Designing a nanobody against a Spirosomataceae signal transducing protein

The chemical problem at this site was to satisfy a strand and a helical surface at once. The target, a signal transducing protein from Spirosomataceae, offered strand backbone that needed hydrogen-bond partners and, beside it, hydrophobic side chains mixed with lysines and glutamates. A binder had to cover the greasy parts without burying polar groups unpaired.

Here is the target sequence: MTGWIKIFESENTIKVELAKAYLVDEHQIEVVVLNKQASSYNNLFGLSELYVHVSKAVLAKFLLENEGRISDVLN

And here is the starting nanobody: EVQLLESGGGEVQPGGSLRLSCAASGSTISDYDMSWYRQAPGKQREWVSTILPSGETYYAESVKGRFTISRDNAKNTLYLQMSSLRAEDTAVYYCARNGILSSGSRDGSTYWGQGTLVTVKP

The predicted pose of the binder on its target:
Amino acid sequence: MTGWIKIFESENTIKVELAKAYLVDEHQIEVVVLNKQASSYNNLFGLSELYVHVSKAVLAKFLLENEGRISDVLN
Amino acid sequence: EVQLLESGGGEVQPGGSLRLSCAASGSTISDYDMSWYRQAPGKQREWVSTILPSGETYYAESVKGRFTISRDNAKNTLYLQMSSLRAEDTAVYYCARNGILSSGSRDGSTYWGQGTLVTVKP
């Protein structure tokens, strides 16, 4: 899908999934997560990447940076 | 310190053209997603266009075919070429630098310029 850009990434896939749930559930922003390495050992050797549509990118980043509960968890 | 300084706004007749500039310092803009936003009186700030480090460009539906985003990496300057301007394009235009948020990095923060006013006369 054109116009989707990466706004957050972490080697800890739990953080990426928490950010996704927050954006989707609380703000109704569509999110796609890509895992660079799908391994049976989990994704600790790869990078989990969070994508949103470019039109929502600045809002989504602001929410992840500045909302106290989620920003504390993602740090 | 990252600073973004917009210029090129002004008054223009419907159907006219303007080129906005955003001179950046403290950050190499070719390494980041760079965007234009606008805010009309009484409305929320809305996304207009983005250029990626790769050079890929994206536009809001309301401006496709009329606006062109570009950058000059040697001058560290972002541009928005606006043509076929309409009354609804009247707004303060802001440039923004976006990065990717990452654990243990502050490089992903969004920086805004102060804005430049574009007025399209009725």
């Amino acid at each position: 899908m054109t116009g989707w850009i990466k706004i957050f990434e972490s080697e800890n896939t739990i953080k990426v999934e928490l950010a996704k749930a927050y954006l989707v559930d609380e703000h109704q922003i569509e999110v796609v997560v890509l895992n660079k390495q799908a391994s049976s050992y989990n994704n600790l050797f790869g990078l989990s990447e969070l994508y949103v549509h470019v039109s929502k990118a600045v809002l989504a980043k602001f929410l992840l940076e500045n909302e106290g509960r989620i920003s504390d968890v993602l740090n | 310190e990252v600073q973004l300084l917009e210029s090129g706004g002004g008054e223009v007749q419907p159907g006219g053209s303007l080129r906005l500039s955003c001179a950046a310092s403290g950050s190499t803009i070719s390494d980041y997603d760079m965007s234009w936003y606008r805010q009309a009186p009484g409305k929320q700030r809305e996304w207009v266009s983005t250029i990626l480090p790769s050079g890929e460009t994206y536009y809001a539906e309301s401006v496709k075919g009329r606006f062109t985003i570009s950058r000059d990496n040697a001058k560290n300057t972002l541009y928005l070429q606006m043509s076929s301007l309409r009354a609804e394009d009247t707004a303060v235009y802001y440039c923004a630098r976006n990065g990717i948020l990452s654990s243990g990095s502050r490089d992903g923060s969004t920086y805004w310029g102060q804005g430049t006013l574009v007025t399209v006369k009725p």

Every structure and effect we will discuss was computed by predicting the complex and assessing its interface, and none was measured. Residues are numbered sequentially along each chain, without an antibody numbering scheme.

In the starting model, the binder's CDR3 lay along the target strand from Lys6 to Ser10 and also reached Lys61, Leu64 and Glu65. CDR2 covered the target's Thr2, Gly3, Ile5 and Val54, while framework residues Tyr37, Trp47 and Trp112 rested on its Val54, Ser55 and Val58. Each mutant was made from, and compared with, the best design so far, which I will call the incumbent.

1. We begin with Y58S/S102K. Tyr58 in CDR2 lay against the target's Thr2, Gly3 and Val54, and Ser102 in CDR3 grazed its Phe8 and Glu9. With these mutations, binding was expected to decrease relative to the incumbent. The mutant could not be placed reliably on the target, so the loss of the aromatic ring was only one possible cause.

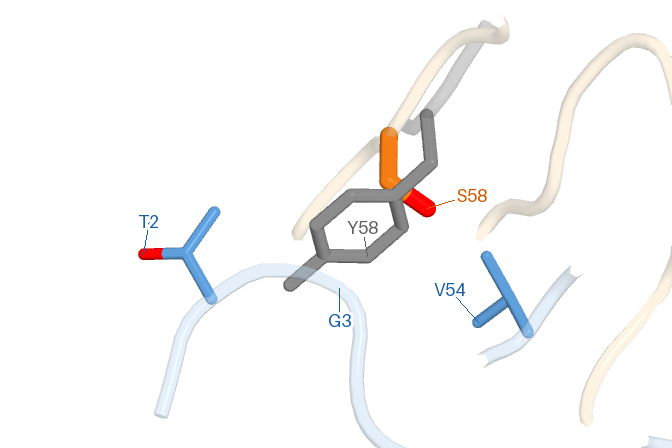
Y58S is shown with target Thr2, Gly3 and Val54, the old side chain in gray, the new one in orange and the target's residues in blue. Only one of the repeated predictions is pictured each time, with dashes for its possible hydrogen bonds; the text follows the consensus of the predictions, so the two can differ.

2. S103E/S109G changed two CDR3 serines, which hydrogen-bonded to the target's Ser10 and Glu65, respectively. The pair was worth a look, because it improved predicted binding, and both mutations were carried forward. Glu103 kept the bond to target Ser10, packed against Ser10 and Val73, and formed a salt bridge with Lys15. Gly109 only brushed the target's Lys61 and Glu65. The longer, charged side chain probably repaid the lost hydrogen bond, though neither mutation was tested alone.

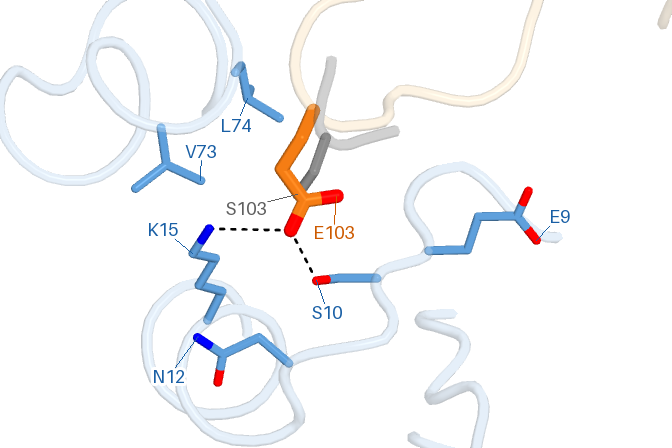
S103E is shown with target residues including Ser10, Lys15 and Val73.

3. I100L/G104A also fell in CDR3, where Ile100 lay along the target's Lys6, Ile7, Phe8 and Glu9, and Gly104 had no lasting contact. When evaluated, the mutant hurt predicted binding. Leu100 covered the same stretch, but contacts shifted elsewhere. Binder Asp33 and Asn98 engaged target Lys61, while binder Gly108 lost its backbone bond to that lysine and Leu101 left target Glu65. Moving the branch point of side chain 100 may have reseated the loop.

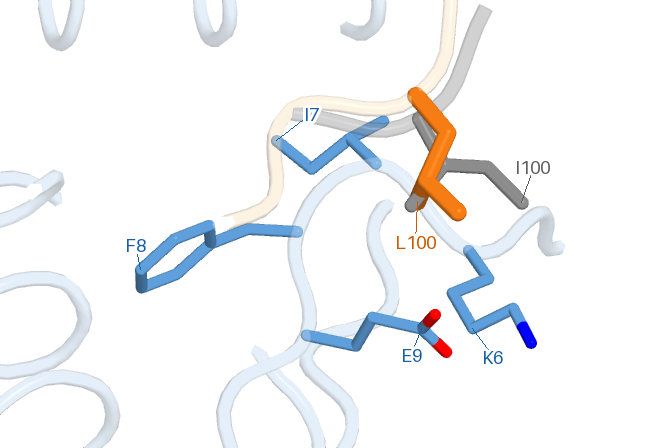
I100L is shown beside target Lys6, Ile7, Phe8 and Glu9.

4. Next came S102T/S105Y in CDR3. Ser102 skimmed the target's Phe8, Glu9 and Leu74, and Ser105 had no regular partner. Binding was expected to fall below the incumbent's. Thr102 now rested against target Glu9, and Tyr105 found nothing to hold, so the contacts did not explain the decline.

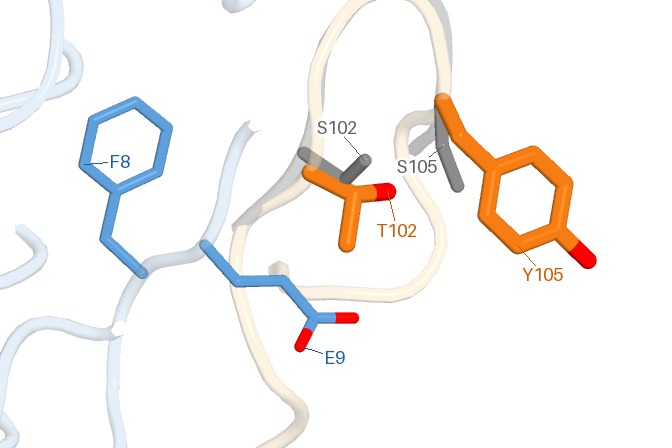
S102T/S105Y is shown with target Phe8 and Glu9.

5. Y58N/I100V shortened the CDR2 residue over the target's Thr2, Gly3 and Val54 and the CDR3 residue along its strand. This pair deserved attention, because it improved modelled binding, and it joined S103E/S109G in the incumbent. Val100 kept all of isoleucine's partners, as well as the beta branching that suits an extended backbone. Asn58 touched only target Val54, but binder Glu56 now met Thr2 and hydrogen-bonded to the Gly3 backbone, and binder Asp33 reached target Ile5. Removing the ring plausibly made room for Glu56, although the credit belonged to the pair.

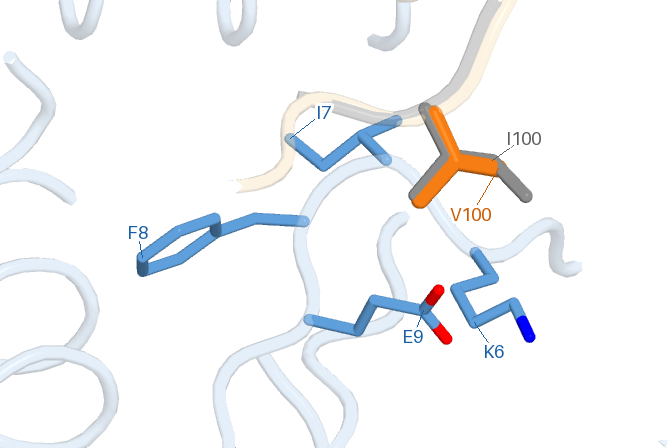
I100V is shown alongside target Lys6 through Glu9.

6. E56N/L101M replaced that CDR2 glutamate together with Leu101 of CDR3. The leucine paired its backbone with those of target Ile7 and Glu9 and set its side chain among Phe8, Lys61, Leu64 and Glu65. On evaluation, the mutations hurt computed binding. Met101 preserved those contacts, but Asn56 lost hold of the target, and binder Val100 came off Ile7. Asparagine may have been too short, and flexible methionine may have cost more to hold still.

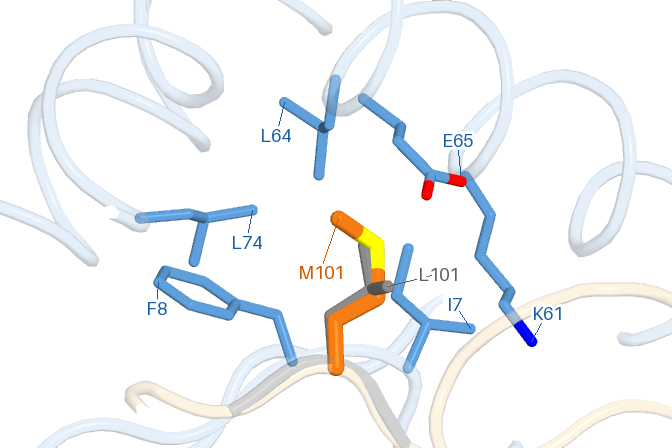
L101M is shown among target residues including Phe8, Lys61, Leu64 and Glu65.

7. N98E/T110V altered both ends of CDR3, where Asn98 lightly touched the target's Val58 and Lys61, and Thr110 leaned on Val58. Binding was expected to stay about level, and the incumbent was retained. Val110 kept threonine's contact, and Glu98 made a salt bridge with target Lys61, but that lysine lost its bond to the binder's Gly108 backbone. One polar interaction seemed to have been traded for another.

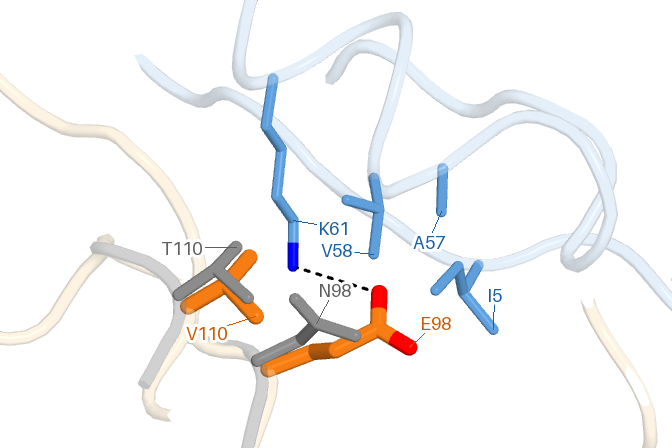
N98E/T110V is shown with target Ile5, Ala57, Val58 and Lys61.

8. V100G/T110S removed the CDR3 side chain lying along target Lys6 to Glu9 and took a methyl group from the one against Val58. The mutant was of interest because it greatly impaired predicted binding. No dependable arrangement of the complex emerged. Lost packing and a floppier loop were reasonable suspects.

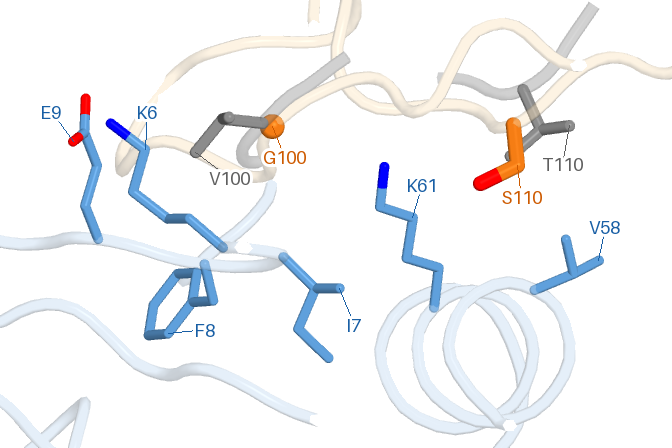
V100G/T110S is shown with target Lys6 through Glu9, Val58 and Lys61.

9. In D33I/V100L, the old residues were Asp33 of CDR1, against target Ile5, and Val100, along the target strand. Evaluation showed that the pair badly hurt predicted binding. The model was too uncertain to supply new contacts. Leucine at 100 had now appeared in two losing mutants, which suggested a preference for beta branching, though losing the aspartate may also have mattered.

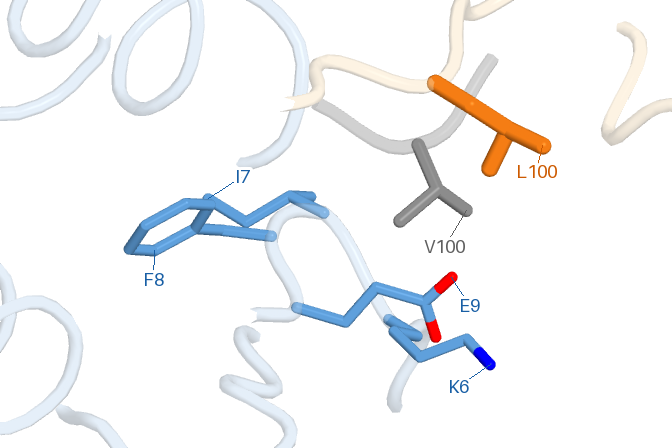
V100L, laid onto the earlier design's pose, is shown with target Lys6 through Glu9.

10. E56S/L101V shortened the binder's glutamate at target Thr2 and Gly3, and its leucine between Phe8 and the helix bearing Leu64. Once these were changed, binding was expected to drop far below the incumbent's. The nanobody found no convincing placement, perhaps because neither shorter side chain could reach its former partners.

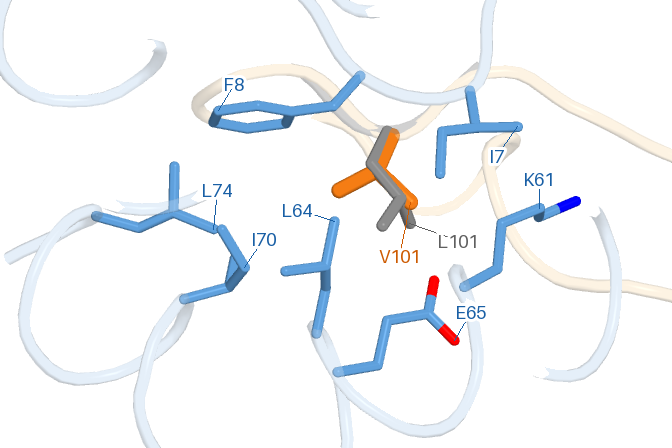
L101V is shown with target residues including Phe8, Leu64, Ile70 and Leu74.

11. E56G/G108E took away the CDR2 glutamate that bonded to target Gly3 and put one at CDR3's Gly108, whose backbone bonded to target Lys61. This was worth examining, because it severely impaired modelled binding. With no trustworthy structure, I can only suggest that the Gly3 bond was missed, or that position 108 needed a backbone shape that glycine adopts more easily.

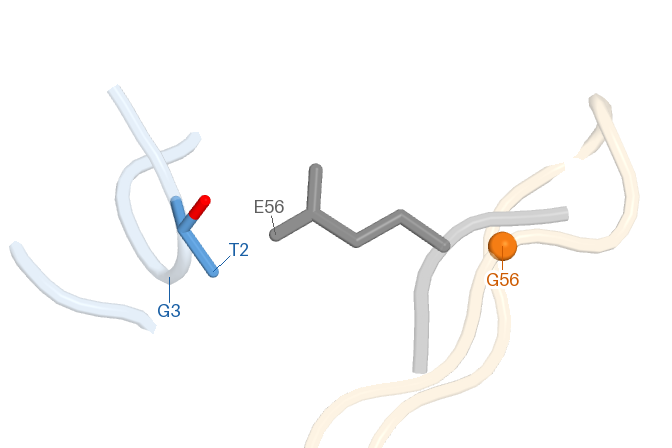
E56G is shown next to target Thr2 and Gly3.

12. T50I/N58D changed two CDR2 residues that both rested on target Val54. When assessed, it hurt predicted binding. Ile50 moved to target Ile5, which binder Leu52 gave up, and Asp58 took over the Thr2 and Gly3 contacts of binder Glu56. Framework Tyr37 gained a hydrogen bond to the Val54 backbone, but the new side chains appeared mostly to displace their neighbours while abandoning their own packing.

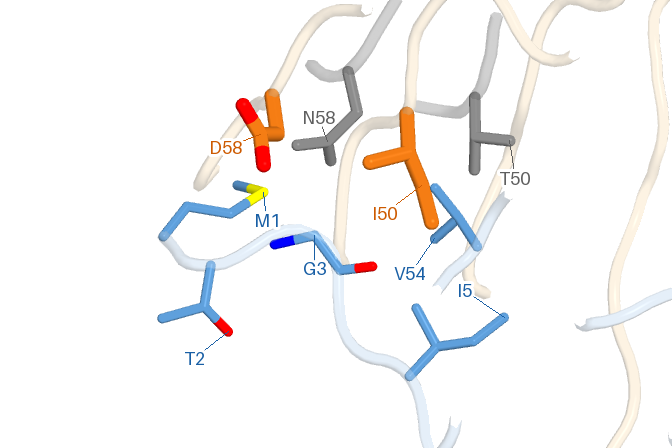
T50I/N58D is shown with target Met1, Thr2, Gly3, Ile5 and Val54.

13. V100W/L101Q replaced the adjacent CDR3 residues that followed the target strand and reached across to Leu64. Binding was expected to decrease sharply relative to the incumbent, and the complex could not be modelled with confidence. Tryptophan may have been too bulky, while glutamine would have brought a polar amide into largely hydrophobic surroundings.

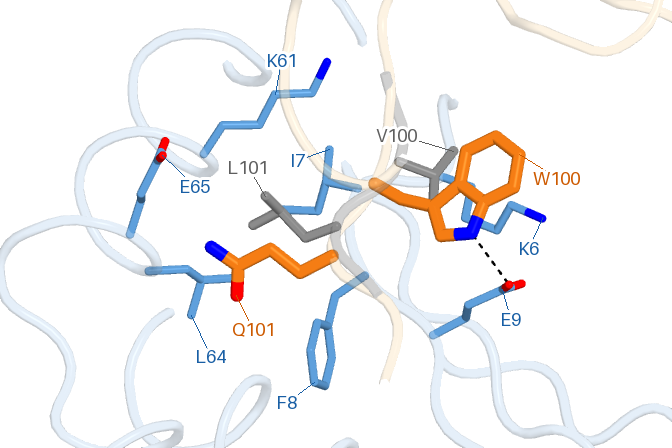
V100W/L101Q is shown with target Lys6 through Glu9, Lys61, Leu64 and Glu65.

14. T50F/L101V enlarged the CDR2 threonine on target Val54 and trimmed the CDR3 leucine between Phe8 and Leu64. It merited a look, because it strongly impaired computed binding. No reliable contacts could be read. Valine at 101 was shared with an earlier large loss, which cast suspicion on it, but the new ring could also have crowded the interface.

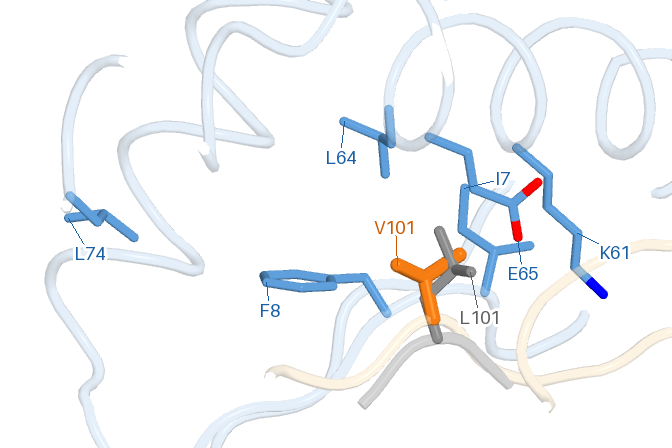
L101V is shown with target Ile7, Phe8, Lys61, Leu64, Glu65 and Leu74.

15. For L52V/T110W, the starting contacts were CDR2's Leu52 on target Ile5 and CDR3's Thr110 on target Val58. In the evaluation, the pair hurt predicted binding by a wide margin and left the nanobody's position uncertain. An indole may not have fitted where threonine sat, and valine may have fallen short of Ile5.

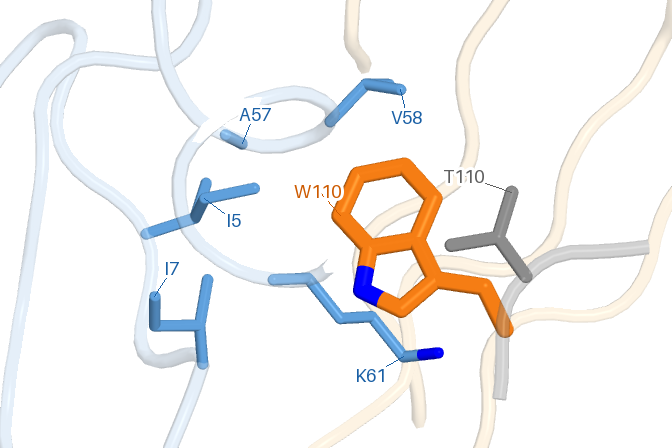
T110W is shown with target Ile5, Ile7, Ala57, Val58 and Lys61.

16. L101V/T110D shortened the binder leucine that reached target Leu64 and put a charge in place of the threonine on Val58. With both in place, binding was expected to decrease greatly. Val101 kept the backbone pairing but no longer touched Leu64. Asp110 left Val58 for a salt bridge with target Lys61, which lost its bond to binder Gly108. Strand pairing and a new salt bridge apparently could not make up for these losses.

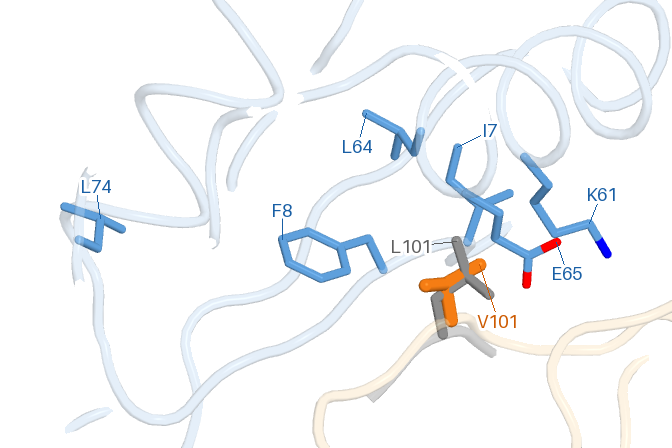
L101V is shown amid target residues including Ile7, Phe8, Lys61 and Leu64.

17. V100H/L101H put histidines at the aliphatic CDR3 positions that covered the target strand and the neighbouring helix. The mutant was instructive because it heavily impaired predicted binding. It gave no credible bound structure. Flat, polar rings were probably poor substitutes for branched hydrocarbon here.

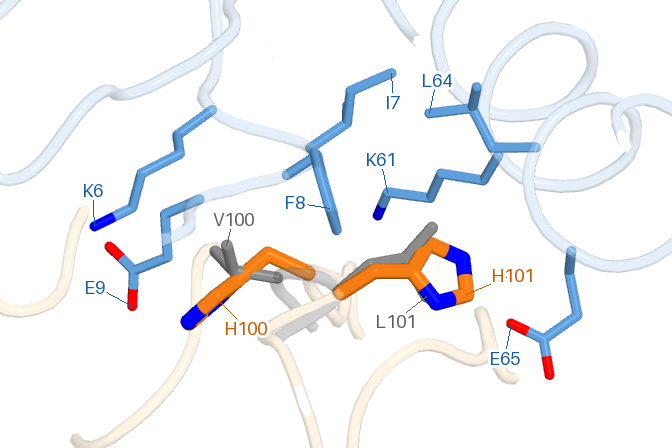
V100H/L101H is shown with target Lys6 through Glu9, Lys61, Leu64 and Glu65.

18. N58F/T110A changed the binder's asparagine on target Val54 and its threonine on Val58. When evaluated, it hurt modelled binding severely. Phe58 covered target Thr2, Gly3 and Val54, as tyrosine once had, and binder Glu56 lost its contacts there. Ala110 left Val58 and merely grazed Lys61. This fitted the idea that a ring at 58 competed with Glu56, although the lost packing at 110 could have mattered as much.

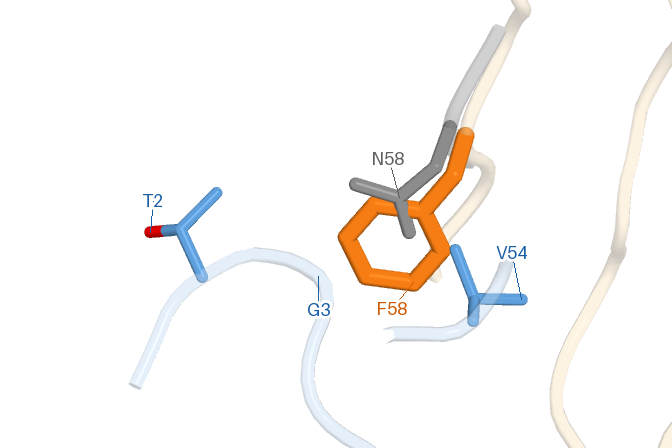
N58F is shown with target Thr2, Gly3 and Val54.

19. N98L/G104R changed CDR3's Asn98, in glancing contact with target Val58 and Lys61, and Gly104, which had no stable partner. It was worth a look, because it improved predicted binding, and both mutations were kept. Leu98 packed against target Val58, while Arg104 lay against Glu11 and formed a salt bridge with it. Binder Glu103 shifted its packing from target Lys15 to Ser10 but kept its salt bridge. Either mutation may have helped by putting an underused position to work.

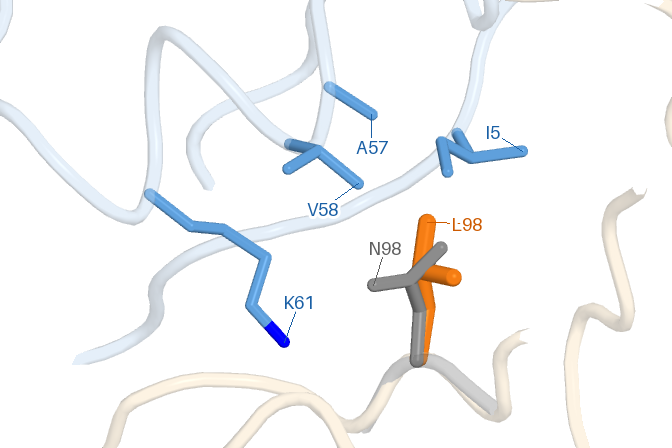
N98L is shown with target Ile5, Ala57, Val58 and Lys61.

The best design overall carried Y58N/N98L/I100V/S103E/G104R/S109G. It was predicted to bind far better than the starting nanobody, and its interface was modelled with confidence.

Here is its sequence: EVQLLESGGGEVQPGGSLRLSCAASGSTISDYDMSWYRQAPGKQREWVSTILPSGETNYAESVKGRFTISRDNAKNTLYLQMSSLRAEDTAVYYCARLGVLSERSRDGGTYWGQGTLVTVKP

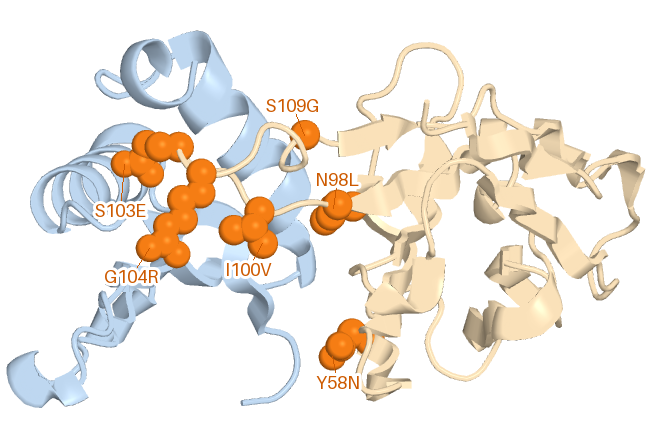
The whole final complex is shown with the target in pale blue, the binder in pale orange and the side chains that differ from the start as orange spheres.

So what did this target want from a binder? Mutations always came in pairs, so preferences at single positions remained inferences. The predictions favored a CDR3 whose backbone paired with the target's Ile7 and Glu9, with a compact, beta-branched valine at 100 and a leucine at 101 spanning target Phe8 and Leu64. Around that core, they favored complementary charges, with binder Glu103 facing target Lys15 and binder Arg104 facing target Glu11. On the helical side, they favored hydrophobic Leu98 joining framework Tyr37 and Trp112 on target Val58, while the binder's Gly99 and Gly108 backbones bonded to Lys61. Position 110 suited something the size of threonine, which also hydrogen-bonded to that lysine in the final model. In CDR2, the preferred arrangement put Thr50 and a modest, neutral Asn58 on target Val54, Leu52 on Ile5, and a glutamate at 56 long enough to reach Gly3.

The predictions argued against shortening Leu101 or making it polar, against glycine, leucine or a ring at 100, and against shrinking Glu56 or crowding it from position 58. They also disfavored mutants with larger hydrophobic residues at 50, or with tiny, bulky or acidic ones at 110. New salt bridges to target Lys61 came with no predicted gain, and each coincided with the loss of a backbone hydrogen bond that the lysine already had.